# A nanobody's interface with LAMTOR5

The starting design is a 118-residue nanobody whose three binding loops, the CDRs, lie across a helix and neighboring strands of the Ragulator complex protein LAMTOR5 homolog from Dictyostelia. All structures here are modeled, and every binding effect is a prediction, not a measurement.

Target: MDKQLADTFTQLSQQNGVVGYCCVDESGLCLKAHGNKQSSNAGFYKSLLDKSKFLTQSGEPANIVIETDTANIFIQQNDKITLSVSKLP

Starting design: QGQLVESGGGLVQPGGSLRLSCADAGDNFVLNPMAWYRQAPGKERELVARIGILGSTKYADFVKGRFTISRDNAKSTLYLQMNSLKPEDTAMYYCARINFFNPGRRYWGQGTRVTVSA

Here is the predicted structure of the unmutated complex.
């Protein structure tokens, strides 16, 4: 996890338009917050994914995109880790 | 760019082994979950195995421990080691990439054919 996660953050920092990311563990703890993301918001991203399970036929979390005037927020669960990424539109 | 190129398919006897490879020419391999799907003639494409960005794996029930999915981020390459092959594994095998920033879309390679026959 540690090296692959670090590689993921490096790739995110290199993506055009990414202005922040937040990584949240299975218990809801913030593993890392970068850019325009605050660690105090980690629980919100995880809660959104957890609630999305009730909306999918499979019971798996949805992939969530939140569009705002200033950024698109991509929230996904991968390997029991919640990753939230904000990218300029 | 983002082209997926599968290789390693071929003709093998029952009980034999093959290792499939999928080279991803894209810039974002590390960010993307990857999967192998297969499609036999007249059947729908079905998931064989998937691997997350941190290395966790999921296999279809029919795999029953015979296949192993893996990834090499340094080489931007996805693998499927297939052992104890059976005739029912005969199919076209496709590499798939899931784009983090477009999660409703799968990107597919051209496929590599696996034939298991005496």
């Amino acid at each position: 996890m540690d090296k692959q996660l670090a590689d993921t953050f490096t790739q995110l920092s290199q993506q055009n338009g990414v202005v922040g990311y937040c990584c949240v563990d299975e218990s809801g703890l913030c593993l890392k917050a970068h850019g325009n993301k605050q660690s105090s918001n980690a629980g919100f991203y995880k809660s959104l994914l957890d609630k999305s399970k009730f909306l999918t036929q499979s019971g798996e979390p949805a992939n969530i995109v939140i569009e705002t005037d200033t950024a698109n927020i991509f929230i996904q669960q991968n390997d029991k880790i919640t990753l939230s990424v904000s990218k300029l539109p | 760019q983002g082209q997926l190129v599968e290789s390693g398919g071929g003709l093998v006897q029952p009980g034999g082994s093959l290792r499939l490879s999928c080279a991803d020419a894209g810039d974002n391999f590390v960010l993307n979950p990857m999967a192998w799907y297969r499609q036999a003639p007249g059947k729908e494409r079905e998931l064989v195995a998937r691997i997350g960005i941190l290395g966790s794996t999921k296999y279809a029930d029919f795999v029953k421990g015979r296949f192993t999915i893996s990834r090499d981020n340094a080489k931007s390459t996805l693998y499927l080691q297939m052992n104890s092959l059976k005739p029912e594994d005969t199919a076209m095998y496709y590499c798939a990439r899931i784009n983090f920033f477009n999660p409703g879309r799968r990107y597919w390679g051209q496929g590599t054919r696996v034939t298991v026959s005496a």

Numbering is sequential along each chain and follows no antibody scheme. In CDR1, Asn28, Val30 and Leu31 meet the target's helix. In CDR2, Leu54 rests against target Gln4, Leu5, Asp79 and Ile81. In CDR3, Phe100 and Phe101 cover the strands around target Phe74 and Val85.

Each step changes the parent, meaning the best binder so far.

## CDR1 and CDR2 along the helix

Q: Is binding to the target preserved in the L54Q variant?

A: No, predicted binding is greatly reduced. Leu54 touches target Leu5 and Ile81 and makes a backbone hydrogen bond to Asp79, whereas the glutamine variant cannot be placed reliably. A polar amide probably suits those hydrophobic neighbors poorly.

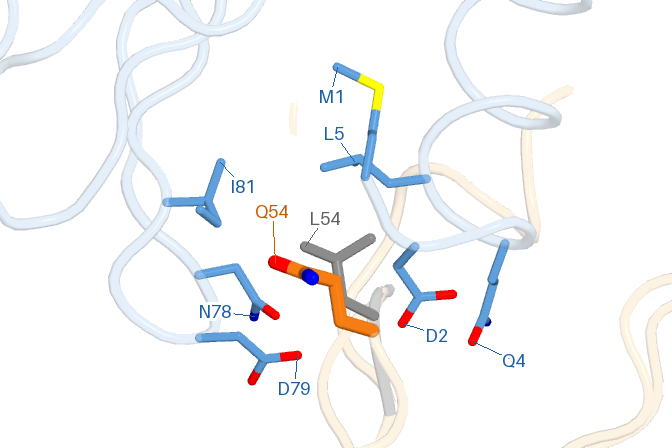
L54Q near target Leu5, Asp79 and Ile81, with the old side chain gray, the new one orange and target residues blue. Throughout, dashed lines are the polar contacts of just the one model drawn; a bond that most other predictions lack is treated as absent in the text.

Q: Is the N28D variant predicted to bind the target more strongly?

A: No, it appears to bind more weakly. Asn28 hydrogen-bonds to target Gln15, which aspartate only grazes. Aspartate lacks the amide's hydrogen-bond donor, which may explain the missing bond.

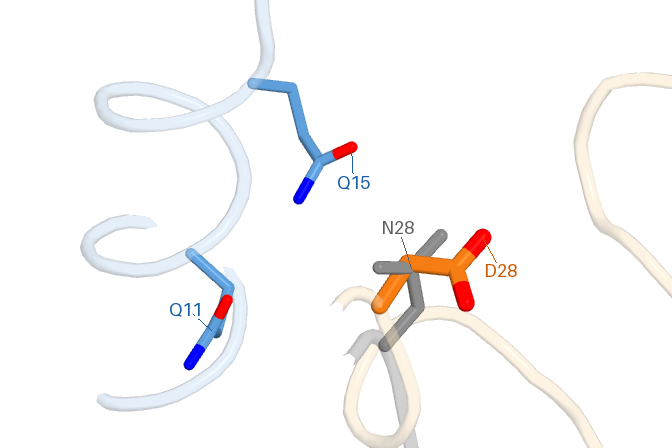
N28D beside target Gln11 and Gln15.

Q: Is P33G something I'd regret ordering, binding-wise?

A: No, it improves predicted binding and joins the parent. Pro33 scarcely reaches target Asn78, and glycine makes no lasting contact. Binder Leu54 takes over from Ile53 against Asn78, leaving target Gln4 and Asp79. Glycine's flexibility may let the loops settle differently.

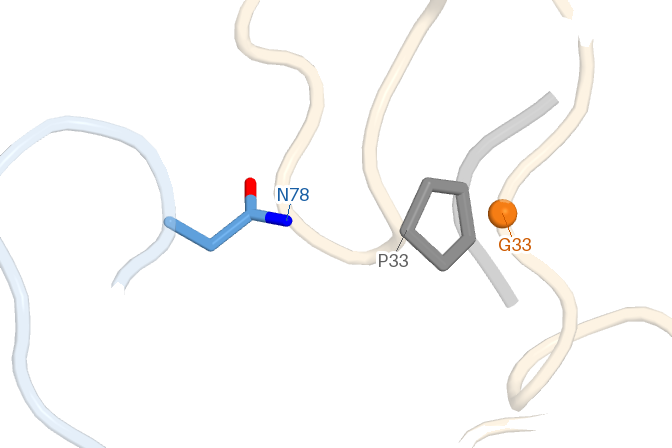
P33G near target Asn78.

## The hydrophobic strands and their edges

Q: Would P103L disrupt binding to the target?

A: Yes, modeled binding weakens. Pro103 rests on target Asn63 and Val65. Leucine keeps Val65 and forms a backbone hydrogen bond to Asn63, so the contacts do not explain the decline.

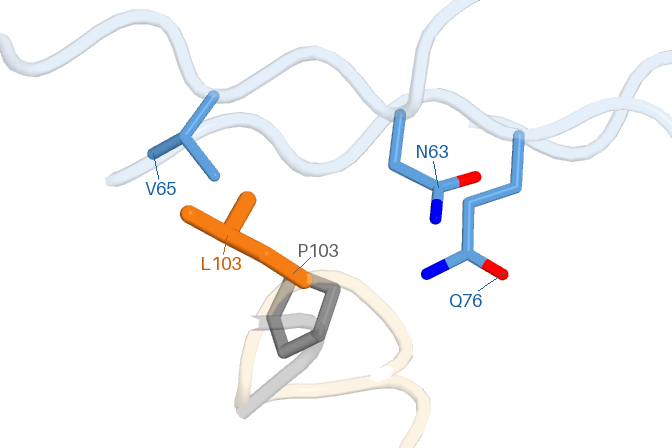
P103L beside target Asn63 and Val65.

Q: If the F101Y variant were made, would it lose grip on the target?

A: Yes, its grip is expected to loosen. Phe101 lies against target Leu12, Phe74, Val85 and Lys87. Tyrosine trades Leu12 for Gln15, gaining a hydrogen bond that perhaps fails to repay the cost of bringing a hydroxyl into hydrophobic surroundings.

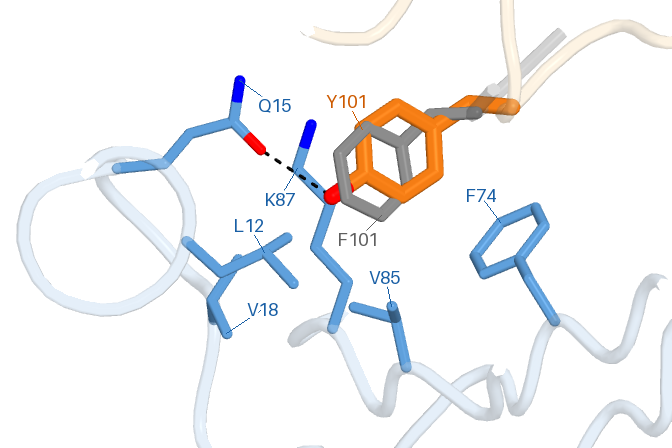
F101Y among target Leu12, Gln15, Phe74 and Val85.

Q: Is the variant with G52H and F100I likely to gain or lose affinity?

A: Likely neither; predicted affinity holds, and the parent stays. Gly52 only brushes target Asn78, while histidine leans on it and hydrogen-bonds to Gln76. Phe100 covers target Phe74, Gln76, Leu83 and Val85, but isoleucine retains only Val85. A gain and a loss may cancel, though this step cannot separate them.

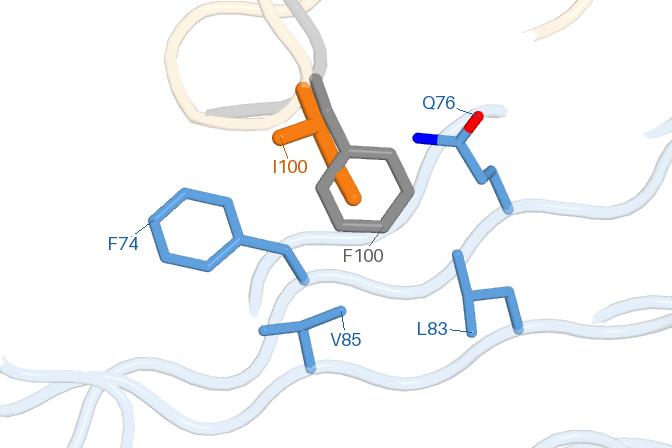
F100I near target Phe74, Gln76, Leu83 and Val85.

Q: Is binding preserved in the P103V variant?

A: No, predicted binding is reduced. Valine touches target Asn63 and Val65 just as proline does, leaving the cause unclear. Since leucine also fares worse, branched side chains may fit awkwardly here.

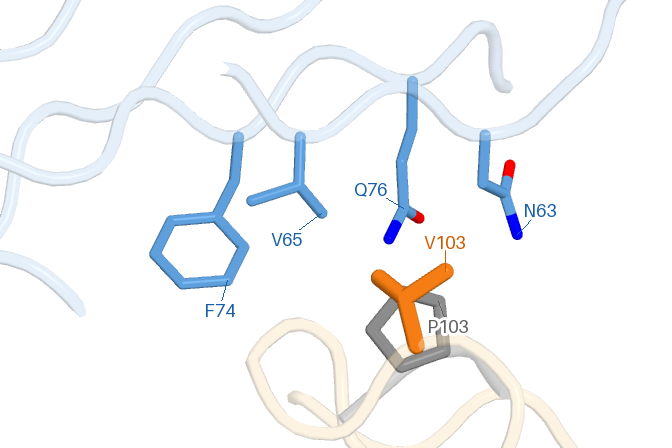
P103V beside target Asn63 and Val65.

Q: Is the L54K variant predicted to bind more strongly?

A: No, it appears to bind far more weakly. The parent's Leu54 nestles among target Leu5, Asn78 and Ile81, and with lysine no dependable arrangement emerges. Burying a charge there is probably costly.

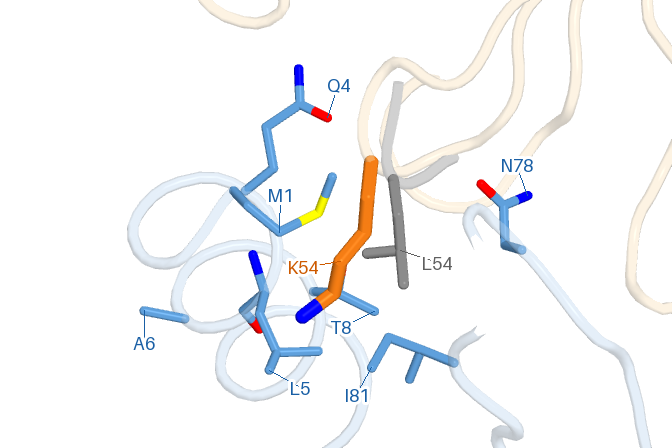
L54K laid onto the parent's pose, near target Leu5, Asn78 and Ile81.

Q: Would I regret ordering F101Q?

A: Probably; computed binding gets much worse. Glutamine keeps target Phe74 but loses Leu12, Val85 and Lys87. The binder also shifts, rearranging CDR1 on the helix, which suggests that the phenyl ring anchors the complex.

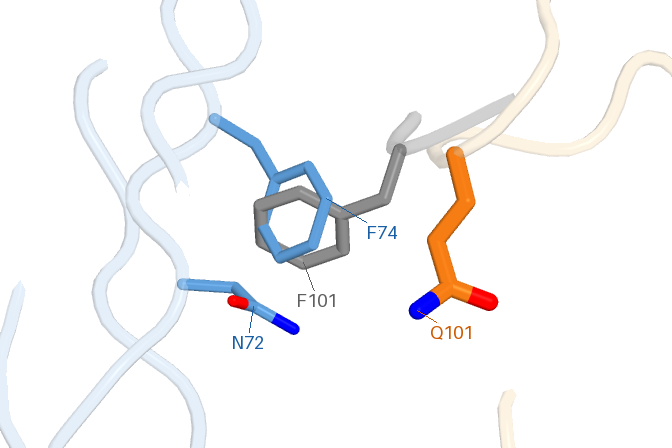
F101Q near target Asn72 and Phe74, with the parent laid onto the new pose.

## Around target Gln76

Q: Would G52H alone disrupt binding?

A: No, it enhances predicted binding and is carried forward with P33G. Where glycine hardly meets target Asn78, histidine presses against it and hydrogen-bonds to Gln76, apparently filling a polar gap. Binder Phe100 loses its backbone bond to Gln76, but the Ile53 backbone gains bonds to target Gln4 and Thr8, and binder Asn28 gains one to Gln11. This implies that F100I cancels the benefit in the earlier pair.

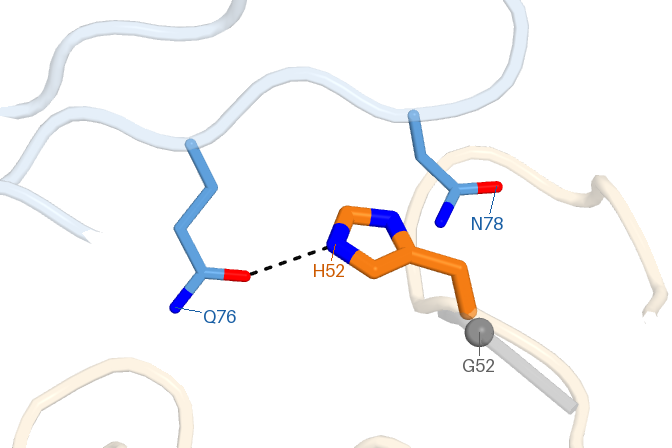
G52H beside target Gln76 and Asn78.

Q: Would the P103A variant lose grip on the target?

A: No, its modeled grip stays about the same, and the parent is retained. Alanine touches target Asn63 as proline does, and binder Phe100 regains its backbone bond to Gln76. The proline ring seems dispensable when the replacement is small.

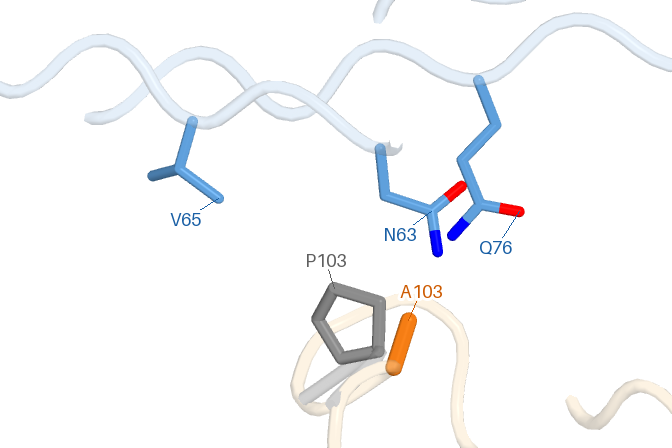
P103A near target Asn63, Val65 and Gln76.

Q: Is F100S likely to gain or lose affinity?

A: It is predicted to lose a great deal. Phe100 spans target Phe74, Gln76, Leu83 and Val85, while the serine variant finds no convincing position. A small polar group presumably cannot cover this largely hydrophobic surface.

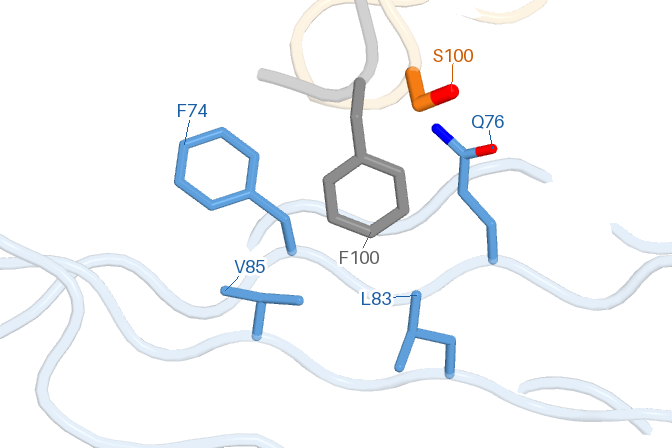
F100S laid onto the parent's pose, near target Phe74, Gln76, Leu83 and Val85.

## Where the helix meets the strands

Q: Is binding preserved with L31Y?

A: No, it is reduced in the model. Tyrosine keeps leucine's contacts with target Gln11, Leu12 and Gln15 and adds a hydrogen bond to Gln15. However, binder Asn28 loses its bonds to those glutamines, and His52 leaves target Asn78. The larger ring may displace useful interactions.

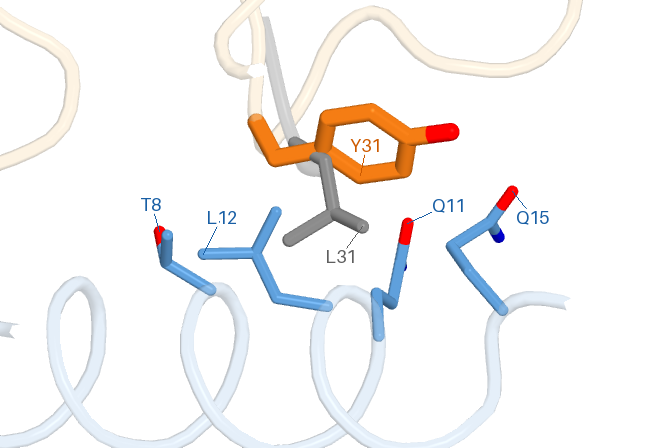
L31Y against target Gln11, Leu12 and Gln15.

Q: Is the L54A variant predicted to bind more strongly?

A: No, it appears comparable, so the parent keeps leucine. Leu54 now touches target Ile81 and Leu83. Alanine holds Ile81 while binder Ile53 picks up Leu83. Taken with glutamine and lysine, this suggests that nonpolar character matters more than size.

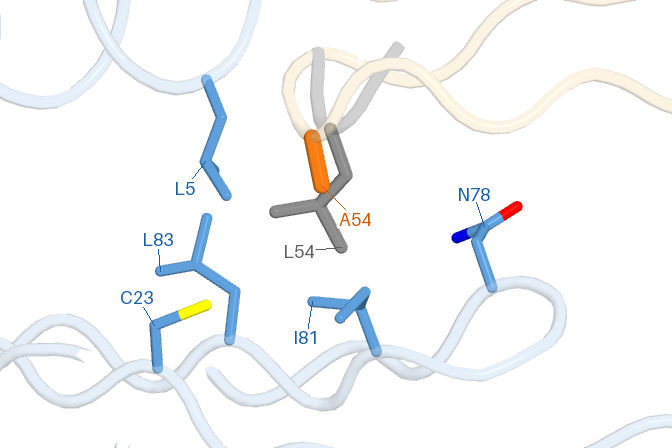
L54A near target Ile81 and Leu83.

Q: Would I regret ordering I53V with G55H?

A: Probably; predicted binding gets worse. The Ile53 backbone bonds to target Gln4 and Thr8 disappear, and valine only skims Thr8 and Leu83. His55 reaches Gln4 and hydrogen-bonds to Thr8, where glycine offers little contact. The exchange may be a poor one, but neither change can be blamed alone.

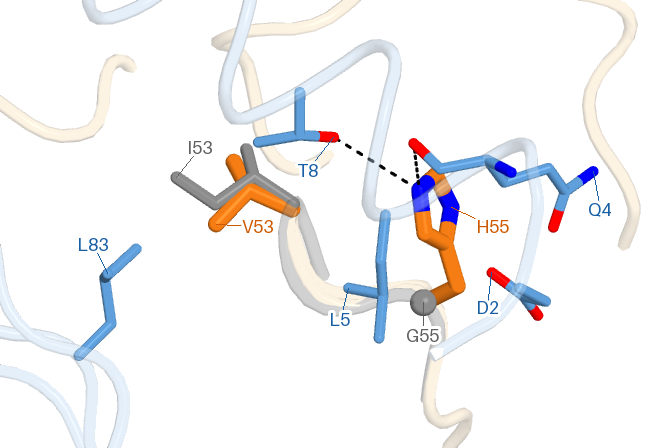
I53V and G55H near target Gln4, Thr8 and Leu83.

Q: Would F101H disrupt binding?

A: Yes, modeled binding is severely disrupted. Histidine retains target Phe74 but loses Gln15, Val85 and Lys87, and the binder moves. An aromatic ring alone seems insufficient, as this one is smaller and more polar than phenylalanine's.

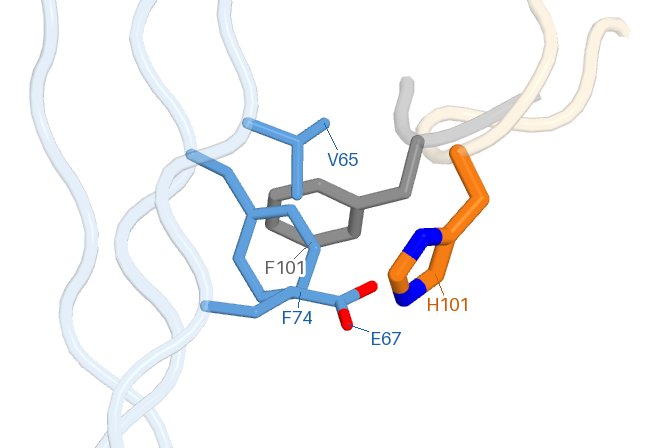
F101H near target Val65, Glu67 and Phe74, with the parent laid onto the new pose.

## The polar rim

Q: Would a variant with N28D and P103S lose grip?

A: No, its predicted grip is about the same, and the parent stands. Aspartate gives up Asn28's hydrogen bonds to target Gln11 and Gln15, while serine hydrogen-bonds to target Asn63, which proline merely touches. Serine may offset a loss, but N28D was tested alone only on an earlier parent.

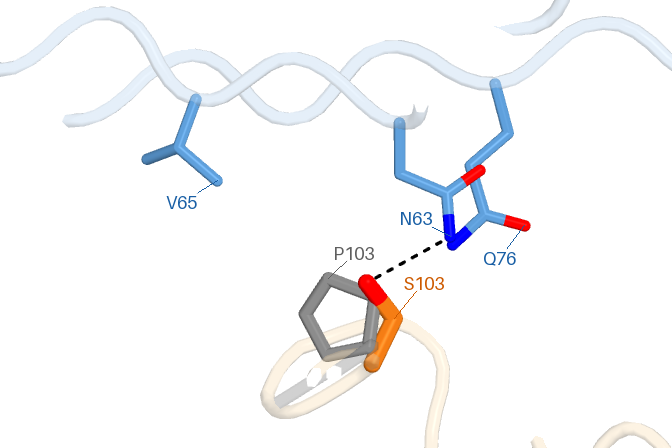
P103S beside target Asn63 and Val65.

Q: Is H52G with N99D likely to gain or lose affinity?

A: It is predicted to lose affinity. Removing His52 sacrifices its bond to target Gln76 and most contact with Asn78. Binder position 99 has no persistent contact either way. The earlier G52H result points to the missing histidine, although an effect of the new charge is possible.

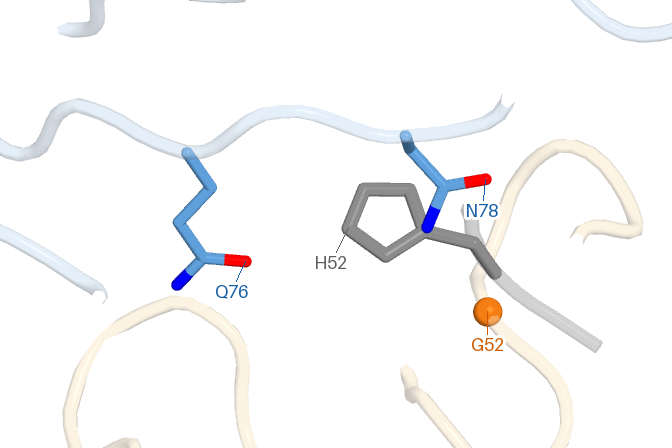
H52G beside target Gln76 and Asn78.

Q: Is binding preserved with R50N and S56G?

A: Preserved and improved, by prediction, and both changes join the parent. Ser56 hydrogen-bonds to target Asn78 and touches Asp79, whereas glycine bonds to Asn78 through its backbone. Binder Leu54 also regains Asn78. Neither residue at binder position 50 engages the target steadily. CDR2 may sit more comfortably, but the credit cannot be divided.

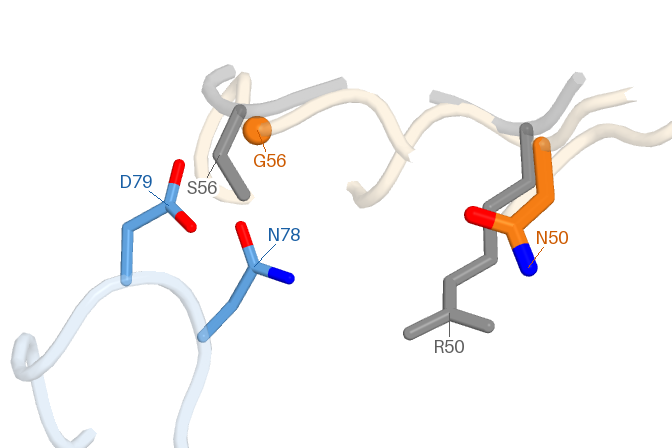
R50N and S56G with target Asn78 and Asp79.

## The whole interface

The best design carries P33G, R50N, G52H and S56G. It is predicted to bind far better than the start, and its interface is modeled with confidence.

Final design: QGQLVESGGGLVQPGGSLRLSCADAGDNFVLNGMAWYRQAPGKERELVANIHILGGTKYADFVKGRFTISRDNAKSTLYLQMNSLKPEDTAMYYCARINFFNPGRRYWGQGTRVTVSA

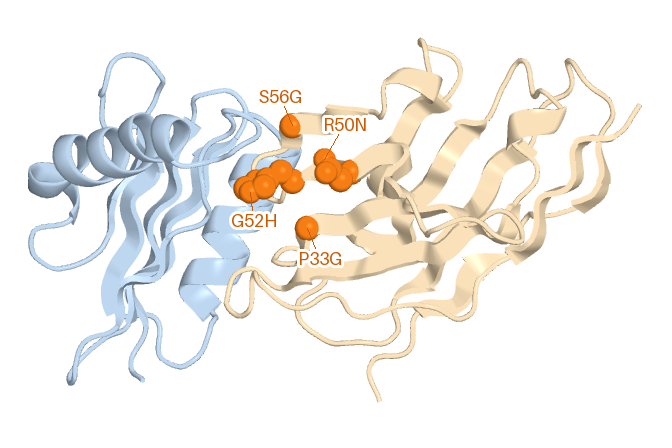
The final complex, with the target pale blue, the binder pale orange and side chains that differ from the start as orange spheres.

The predictions favor a hydrophobic center: phenylalanines at binder positions 100 and 101 over target Phe74 and Val85, and leucine or alanine at 54 against target Ile81. Along the helix, they favor binder Leu31 on target Leu12, with Asn28 bonding to the nearby glutamines. Binder His52 suits the target's polar Gln76 and Asn78. Glycine at 33 helps, probably indirectly, and Asn50 with Gly56 helps as a pair.

The models argue against polar or charged replacements at binder positions 54, 100 and 101, and against leucine or valine at 103, where proline or alanine serves. They also disfavor tyrosine at 31 or 101, where an added hydrogen bond comes at the expense of existing contacts.